# Side-chain changes in a minibinder against a GnaT family acetyltransferase

Target, a GnaT family acetyltransferase: MTRSAISLTLRRWQPEGPPSAEALAGLWLRSVRATHDFLDDATIDALHPEVRDQYLHAVALWLAEDEQGRCLGFMGLQACEDGADVAMLFLDPSARGLGVGRRLLDHARALHGRLTVDVNEQNAQAVGFYRHYGFRPTGRSPLDGQGRPYPLLHMALPPSAAA

Starting binder, 75 residues: SLTEEEKEELEREKKRIEERYSKFLKRLFEFLPEFKEEFGESPEGQRIYKILFKMIMQMSINFLHNLFQYFKERQ

Computed backbone of the complex, before any changes:
């Protein structure tokens, strides 16, 4: 089975739906529980309504849908003059290894050229994903010198970079 | 070990703090569209919006983690 055989449609999310914010926050929840073992379940559960009610609505949200219209992943972008920040990128665990994340990033790169992302340093899977795509570290934020608990790795993809 | 009454009181205190924090976050996110309408066409405004969004998200993760550790340690 080839990873690039799956048919995907990319489109902007319309909040009036479908899919609903509830459905997308559910995808977020499944993704985070599968990939963010450094966060406790109580924190994840408390973040879930914040994602549903606030975060999804504060970014330009792009969906990757299969040929049956099911959302396999989504990406939130925040454009600026020189590129865009990938503020959110979450994949349904069932869609891992199918090229969905790469396809979403290819779209962001085509739209904006230069990309940045901040990823929890402890999320080794995500760090590996961005590095393989071509992002390189540009800095690190240990949360204002308090030494607690979720340092961020800052990464960038220059506009001329080839994956 | 805590009695059932003491556990219930801790849970009520935690929920009260969570609810107050949720109301605070809602006000911050209501501010973001106003900021974007006023300043969002400029490159600097876009940069500040990005910073604000990321700061709010990180603040929430840290606040919730610290809150739940505080209550976990009291049990």
């Amino acid at each position: 089975m080839t990873r690039s055989a799956i048919s995907l449609t990319l489109r902007r999310w319309q909040p009036e739906g479908p899919p609903s914010a509830e459905a997308l926050a559910g995808l977020w929840l499944r993704s985070v529980r599968a990939t963010h073992d450094f966060l406790d379940d109580a924190t994840i559960d408390a973040l879930h309504p914040e994602v549903r009610d606030q975060y999804l609505h504060a970014v330009a949200l792009w969906l990757a849908e299969d040929e049956q219209g099911r959302c396999l992943g989504f990406m939130g972008l925040q454009a600026c003059e020189d590129g865009a920040d990938v503020a959110m990128l979450f994949l349904d665990p069932s869609a891992r290894g199918l090229g969905v994340g790469r396809r979403l990033l290819d779209h962001a790169r085509a739209l904006h050229g230069r990309l940045t992302v901040d990823v929890n340093e402890q999320n080794a899977q995500a760090v590996g994903f961005y590095r393989h795509y071509g992002f390189r570290p540009t800095g690190r934020s240990p949360l204002d010198g308090q030494g607690r608990p979720y340092p961020l790795l800052h990464m960038a993809l220059p506009p001329s970079a080839a994956a | 070990s805590l009695t059932e009454e003491e556990k219930e009181e801790l849970e009520r205190e935690k929920k009260r703090i969570e609810e107050r924090y949720s109301k605070f976050l809602k006000r911050l996110f209501e501010f973001l569209p106003e900021f974007k309408e006023e300043f969002g066409e400029s490159p600097e405004g876009q940069r500040i919006y990005k910073i604000l969004f990321k700061m709010i998200m990180q603040m929430s993760i840290n606040f919730l983690h610290n809150l739940f550790q505080y209550f976990k340690e009291r049990q």

The site ran from a helical surface of the target, where nonpolar Ala46, Leu47 and Ala58 lay among Glu50, Gln54 and Tyr55, to strands carrying acidic Asp85 and Asp118 and a loop containing Pro149 and Tyr150. The binder's second helix supplied most of the interface, with Leu25 and Phe29 contributing from the first.

All structures and all changes in binding described here were computed, not measured. Each variant was made from the reference, the best design up to that point, and compared with it. The starting binder was the first reference.

## Lys26Leu/Leu64Pro

Binder Lys26, which grazed target Gln54, became leucine, and Leu64, which rested on target Ala46 and Leu47, became proline. The predicted effect was strongly negative, and no reliable binding arrangement emerged. Proline lacks the backbone NH that a helix needs, so it probably disrupted the main binding helix, although the two changes were not separated.

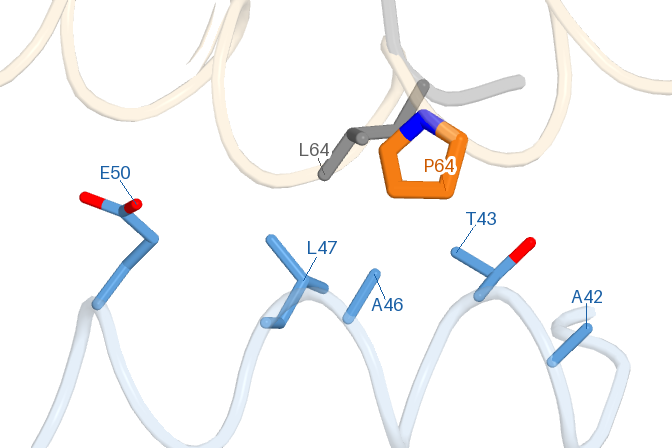
Leu64Pro near target Ala46 and Leu47, with the old side chain in gray, the new one in orange and target residues in blue. Dashes in these pictures mark polar contacts in a single prediction; the text goes by what most predictions agree on, which may be fewer bonds.

## Phe29Tyr/Gln46Trp/Phe53Asn

This variant replaced binder Phe29, which lay against target Gln54 and Tyr55; Gln46, which brushed target Ala79 to Glu81; and Phe53, which covered target Tyr55, Ala58, Val59 and Gln78. It was a much poorer predicted binder and could not be placed with confidence. Putting small, polar asparagine on a largely hydrophobic patch was a plausible cause, though the other changes may have contributed.

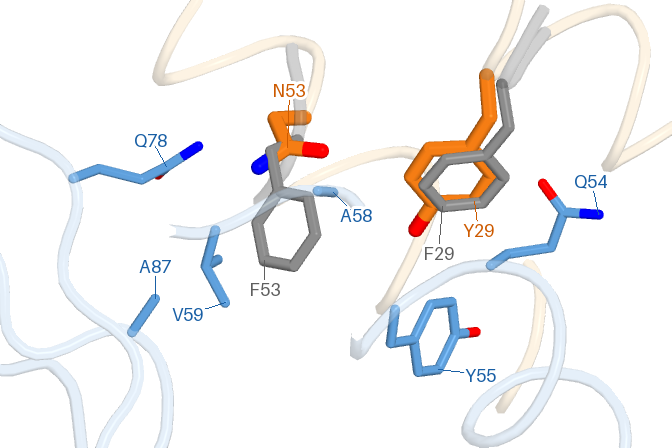
Phe53Asn and Phe29Tyr with target Gln54, Tyr55, Ala58, Val59 and Gln78.

## Phe29His/Gln46Thr

Histidine replaced binder Phe29 against target Gln54 and Tyr55, and threonine replaced Gln46 at the edge of target Ala79 to Glu81. A large predicted loss followed, leaving the binder's position uncertain. Since Gln46 made so little contact, the smaller, more polar ring at position 29 was the likelier cause.

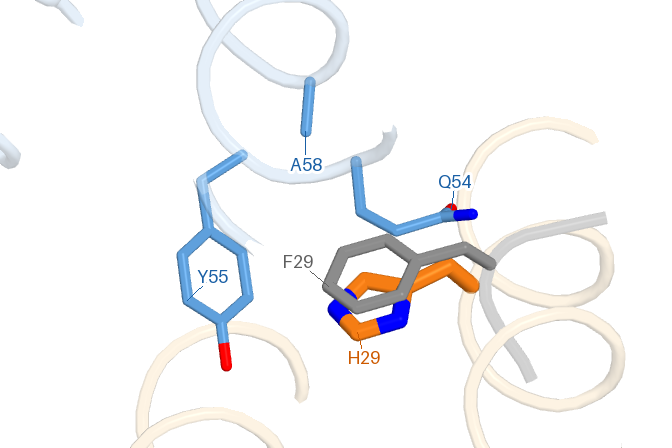
Phe29His beside target Gln54, Tyr55 and Ala58.

## Tyr49Trp/Lys54Leu/Leu64Glu

In the reference, binder Tyr49 hydrogen-bonded to the backbone of target Ala58, Lys54 formed salt bridges with target Asp85 and Asp118, and Leu64 sat on target Ala46 and Leu47. Changing all three had a strongly negative predicted effect, with no dependable model of the complex. Each could have hurt: tryptophan lacks the hydroxyl, leucine cannot pair with acids, and glutamate brings charge to a nonpolar surface.

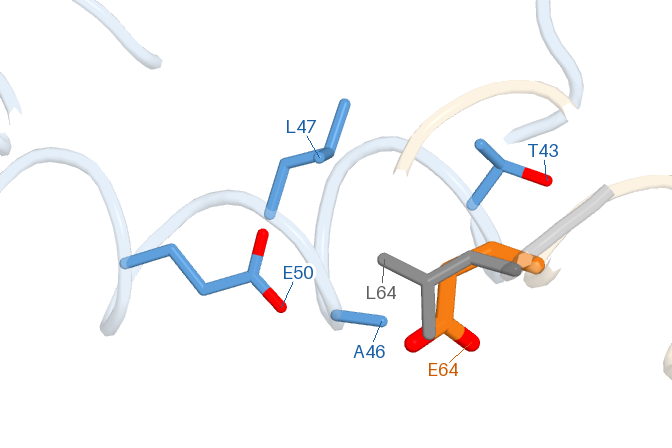
Leu64Glu with target Thr43, Ala46, Leu47 and Glu50.

## Leu25Glu/Tyr49Glu

Glutamate replaced both binder Leu25, which leaned on target Glu50, and Tyr49, which bonded to the target's Ala58 backbone. Predicted binding fell sharply, and the binder's placement was unresolved. Glu25 was probably repelled by target Glu50, while a charged Glu49 could not donate a hydrogen bond as tyrosine can.

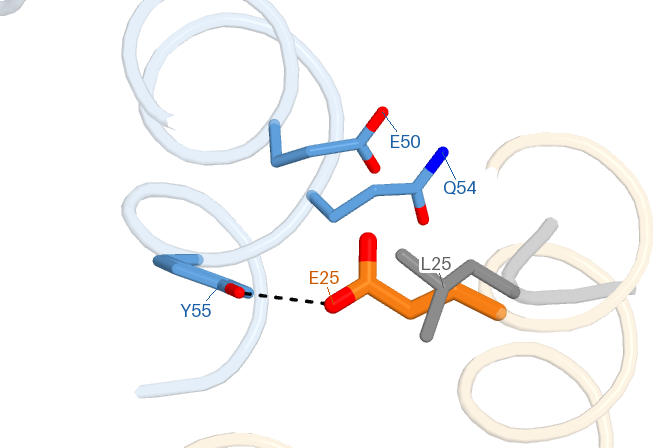
Leu25Glu near target Glu50, Gln54 and Tyr55.

## Gln46Arg/Asn66Tyr

Both changed residues were peripheral, with binder Gln46 skimming target Ala79 to Glu81 and Asn66 just reaching target Arg148. The variant was a poorer predicted binder. Arg46 made only faint contact with target Ala79 and Cys80, as did Tyr66 with target Gln146. These small differences did not explain the loss.

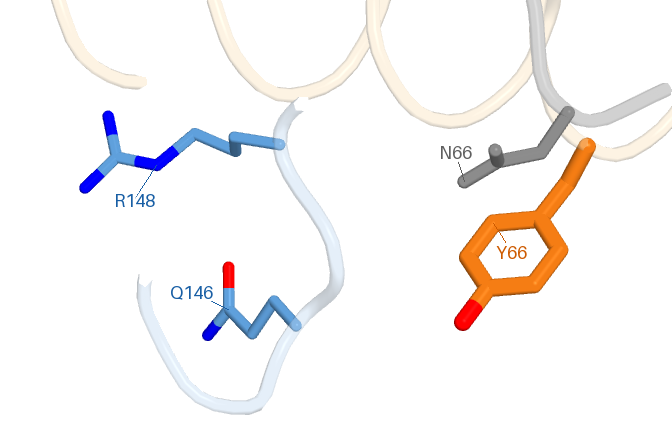
Asn66Tyr with target Gln146 and Arg148.

## Lys54Tyr/Ser60Tyr/Phe68Val

The changes affected binder Lys54, paired with target Asp85 and Asp118; Ser60, hydrogen-bonded to target Glu50; and Phe68, lying across target Ala42, Thr43 and Ala46. The predicted loss was large, and no trustworthy contacts could be assigned. Removal of the salt bridges and crowding by a bulky ring at position 60 were both plausible causes.

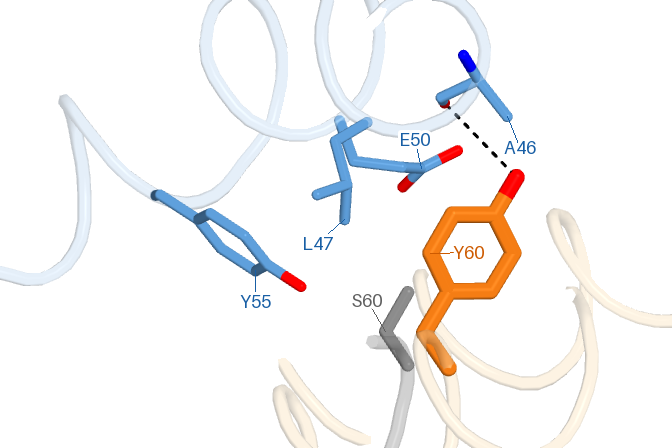
Ser60Tyr among target Ala46, Leu47, Glu50 and Tyr55.

## Lys26Met/Phe68Trp

Methionine replaced binder Lys26, in light contact with target Gln54, and tryptophan replaced Phe68 on target Ala42, Thr43 and Ala46. This gave a far poorer predicted binder with no settled orientation on the target. The larger ring may have fitted badly, or the lysine's charge may have mattered near an acidic site.

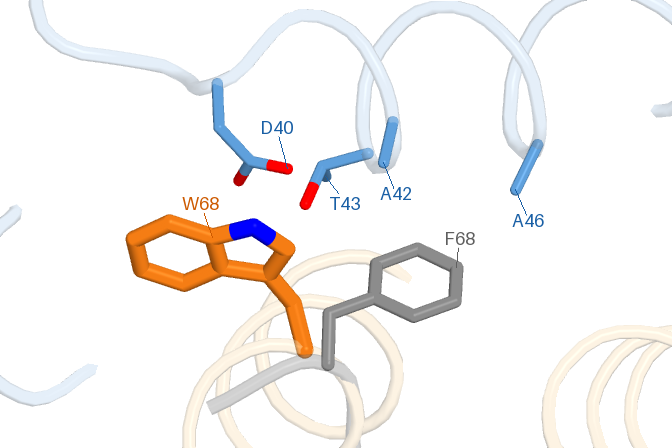
Phe68Trp near target Asp40, Ala42, Thr43 and Ala46.

## Phe29His/Lys54Leu

Binder Phe29, against target Gln54 and Tyr55, became histidine, and Lys54, the partner of target Asp85 and Asp118, became leucine. The predicted effect was strongly negative. His29 kept the same neighbors, while Leu54 touched target Asp118 and Leu152 without any charge pairing. Binder Lys50 took up a salt bridge with target Asp85, and binder Gln58 and Asn62 gained contacts with the target loop. These apparently could not make up for losing the phenyl ring, the lysine or both.

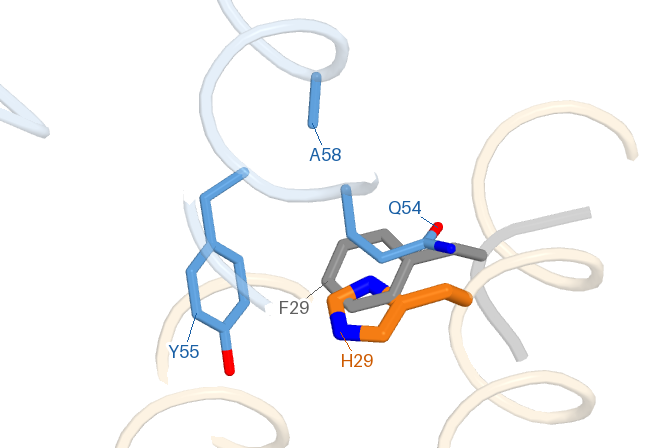
Phe29His with target Gln54, Tyr55 and Ala58.

## Lys26Gly/Gln46Ile/His65Asn

Binder Lys26 and Gln46 touched the target only lightly, whereas His65 lay against target Pro149 and Tyr150 and hydrogen-bonded to the latter. Replacing them produced a large predicted loss and no convincing complex. Glycine may have weakened the first helix, and asparagine may have been too small to hold the target loop.

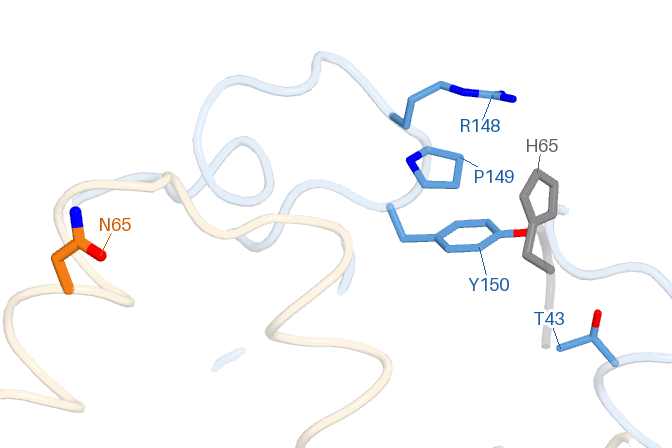
His65Asn, with the variant superimposed on the reference's pose, near target Arg148, Pro149 and Tyr150.

## Tyr21Phe/Leu64Phe

Phenylalanine replaced binder Tyr21, which scarcely reached target Glu50, and Leu64, which rested on target Ala46 and Leu47. The predicted effect was positive, and this variant became the reference. Phe64 kept the leucine's partners, while Phe21 made no lasting contact. Binder Ser60 moved its hydrogen bond from target Glu50 to Tyr55, and binder Ser22 and His65 gained bonds to target Glu50 and Asp40, respectively. Fuller coverage of the nonpolar patch by Phe64 was a likely reason, although that change was not tested alone.

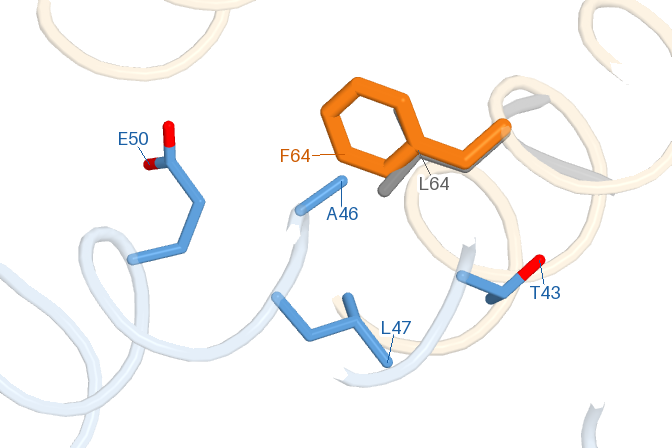
Leu64Phe with target Thr43, Ala46, Leu47 and Glu50.

## Phe29Gln/Phe68Asn

Amide side chains replaced binder Phe29, on target Gln54 and Tyr55, and Phe68, on target Ala42, Thr43 and Ala46. The result was a predicted loss. Gln29 retained only target Gln54, Asn68 retained only target Ala42, and binder His65 lost its bond to target Asp40. Reduced packing at either position could have been responsible.

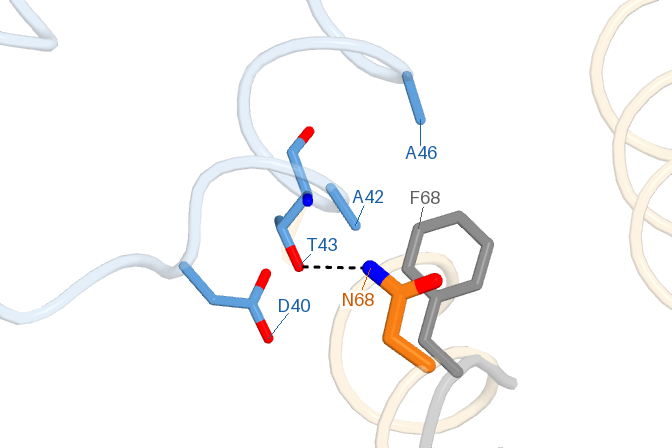
Phe68Asn near target Asp40, Ala42, Thr43 and Ala46.

## Leu25Val/Phe68Asn

Asparagine again replaced binder Phe68 over target Ala42, Thr43 and Ala46, now with valine in place of Leu25 beside target Glu50. This was a better predicted binder, and both changes were carried forward. Val25 stayed against target Glu50, and Asn68 hydrogen-bonded to target Asp40. Binder Phe29 and Phe64 extended their packing to target Ala58 and Glu50, respectively. Binder Ser60 returned to target Glu50, and the recently gained Ser22 and His65 bonds disappeared. A ring at position 68 thus seemed dispensable, which pointed to Phe29Gln as the preceding variant's liability.

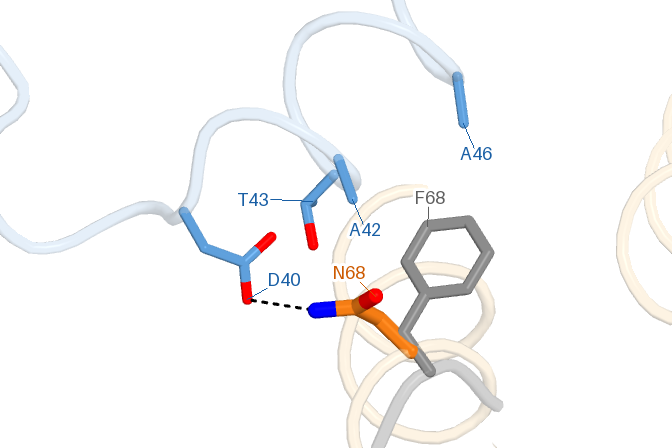
Phe68Asn alongside target Asp40, Ala42, Thr43 and Ala46.

## Phe24Leu/Lys36Arg

Neither Phe24 nor Lys36, both in the binder's first helix, had a persistent contact with the target. Changing them left predicted binding about the same, and the reference was kept. Leu24 and Arg36 also failed to engage the target, which probably explained the neutral result.

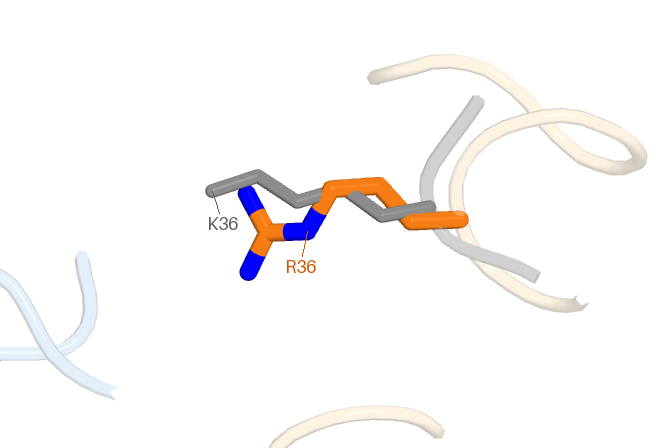
Lys36Arg, with no target residue near enough to be drawn.

## Ser22Tyr/Pro33Ala/Lys36Arg

Binder Ser22, by now only brushing target Glu50, was changed together with Pro33 and Lys36, which had no stable target partners. A predicted gain made this variant the reference. Tyr22 lay across target Ala46, Pro49 and Glu50 and hydrogen-bonded to the Ala46 backbone. Arg36 this time bonded to the backbone of target Ala58, and binder Asn68 exchanged target Asp40 for a bond to Thr43 and contact with Ala42. The tyrosine's added surface probably helped, and removing proline may have let the helix position Arg36, but the contributions were not separated.

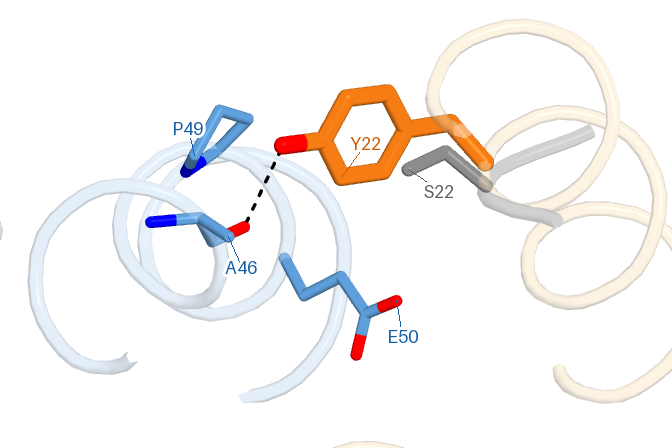
Ser22Tyr with target Ala46, Pro49 and Glu50.

## Lys15Gln/His65Tyr

Glutamine replaced binder Lys15, which had no regular target contact, and tyrosine replaced His65 on target Pro149 and Tyr150. The predicted effect was neutral, and neither change was retained. Tyr65 lay against target Gln146 and Arg148 and hydrogen-bonded to the arginine, while binder Ile61 and Asn62 lost their packing against the loop. The contacts gained and lost seemed to cancel.

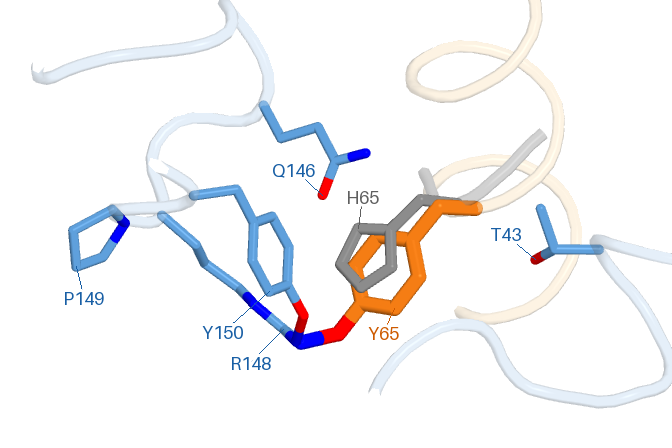
His65Tyr near target Gln146, Arg148, Pro149 and Tyr150.

## Lys50Ile/Lys54Arg

Binder Lys50, resting on target Asp85, became isoleucine, and Lys54, bridging target Asp85 and Asp118, became arginine. Predicted binding was essentially unchanged, so the reference stood. Arg54 preserved the salt bridges, Ile50 touched target Gln78, Cys80 and Asp85, and binder Phe53 reached target Ala87. This suggested that either basic residue could serve at position 54 and that position 50 did not require a charge.

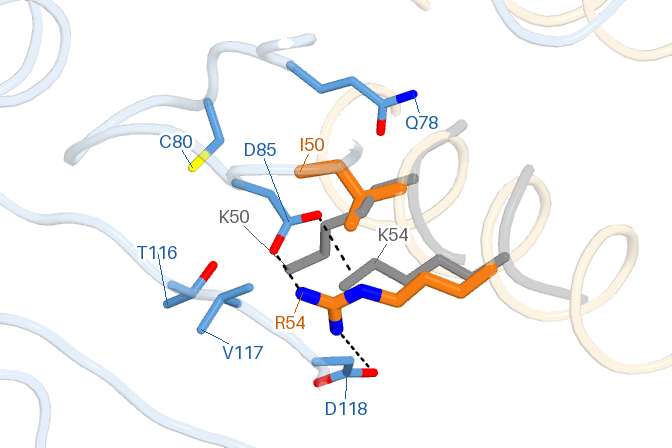
Lys54Arg and Lys50Ile with target Gln78, Cys80, Asp85 and Asp118.

## Val25Lys/Lys26Ser/Lys50Leu

Before these changes, binder Val25 leaned on target Glu50, Lys26 grazed target Gln54, and Lys50 lay against target Asp85. The predicted effect was negative. Lys25 formed a salt bridge with target Glu50, Ser26 bonded to target Gln54, and Leu50 touched target Gln78 and Asp85. However, binder Tyr22 traded its bond to the target's Ala46 backbone for one to Asp53, and binder Phe29 and Phe53 lost contact with target Ala58 and Gln78, respectively. The new polar interactions apparently did not repay the disturbed aromatic contacts.

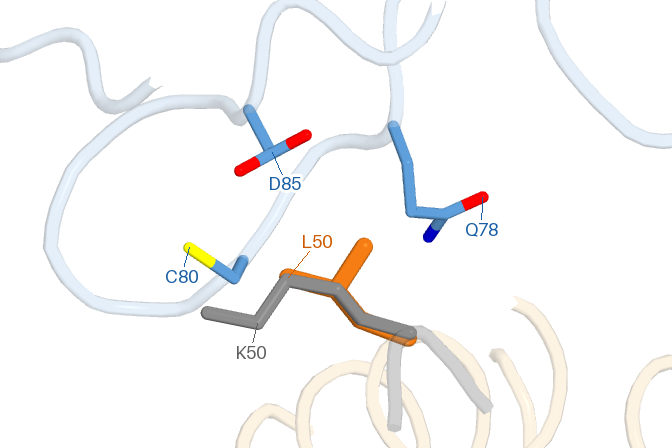
Lys50Leu beside target Gln78, Cys80 and Asp85.

## Val25Lys/Lys50Arg/Asn62Leu

This variant changed binder Val25, Lys50 and Asn62, which touched target Glu50, Asp85 and Arg148, respectively. It was a much poorer predicted binder. Lys25 again paired with target Glu50, Arg50 met target Cys80 and Asp85, and Leu62 met target Arg148 and Pro149. The contacts did not account for so large a loss, although Val25Lys was shared with the preceding variant.

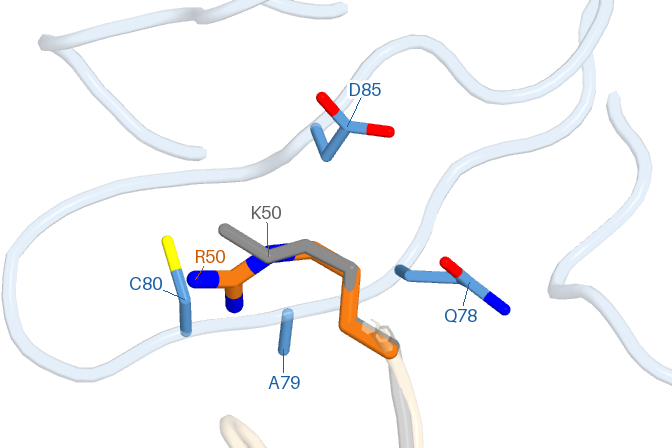
Lys50Arg with target Gln78, Ala79, Cys80 and Asp85.

## The final design

The best design was the reference established by Ser22Tyr/Pro33Ala/Lys36Arg, which also carried Tyr21Phe/Leu64Phe and Leu25Val/Phe68Asn. It was a far better predicted binder than the start, and its interface was modelled with confidence.

Final sequence: SLTEEEKEELEREKKRIEERFYKFVKRLFEFLAEFREEFGESPEGQRIYKILFKMIMQMSINFFHNLNQYFKERQ

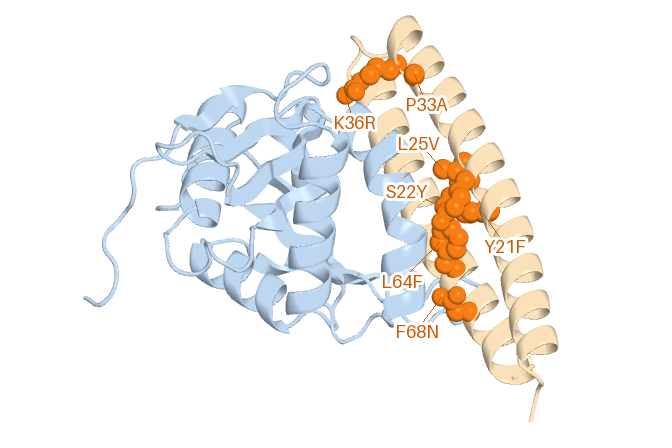
The final complex, with the target in pale blue, the binder in pale orange and side chains that differ from the start as orange spheres.

## What the predictions favored

The predictions favored aromatic side chains over the target's helical surface: binder Phe29 and Phe53 around target Tyr55 and Ala58, Phe64 on target Ala46 and Leu47, and Tyr22 over target Pro49 and Glu50. Binder Met57 and Ile61 added nonpolar packing but were never varied. Small, nonpolar valine suited binder position 25.

Polar contacts completed the interface. Binder position 54 fared best with lysine or arginine facing target Asp85 and Asp118. Hydrogen bonds joined binder Arg36 and Tyr49 to the target's Ala58 backbone, Ser60 to target Glu50, His65 to target Tyr150 and Asn68 to target Thr43. Isoleucine at binder position 50 and tyrosine at 65 were tolerated.

The binder changes to avoid, as predicted, were proline or glutamate at 64, either charge at 25, more polar residues at 29 or 53, uncharged residues at 54, replacement of Tyr49, and added bulk at 60 or 68. Every variant that altered Lys26 or Gln46 also gave a predicted loss, despite their slight contacts. Because changes always came in combination, each of these preferences remained an inference.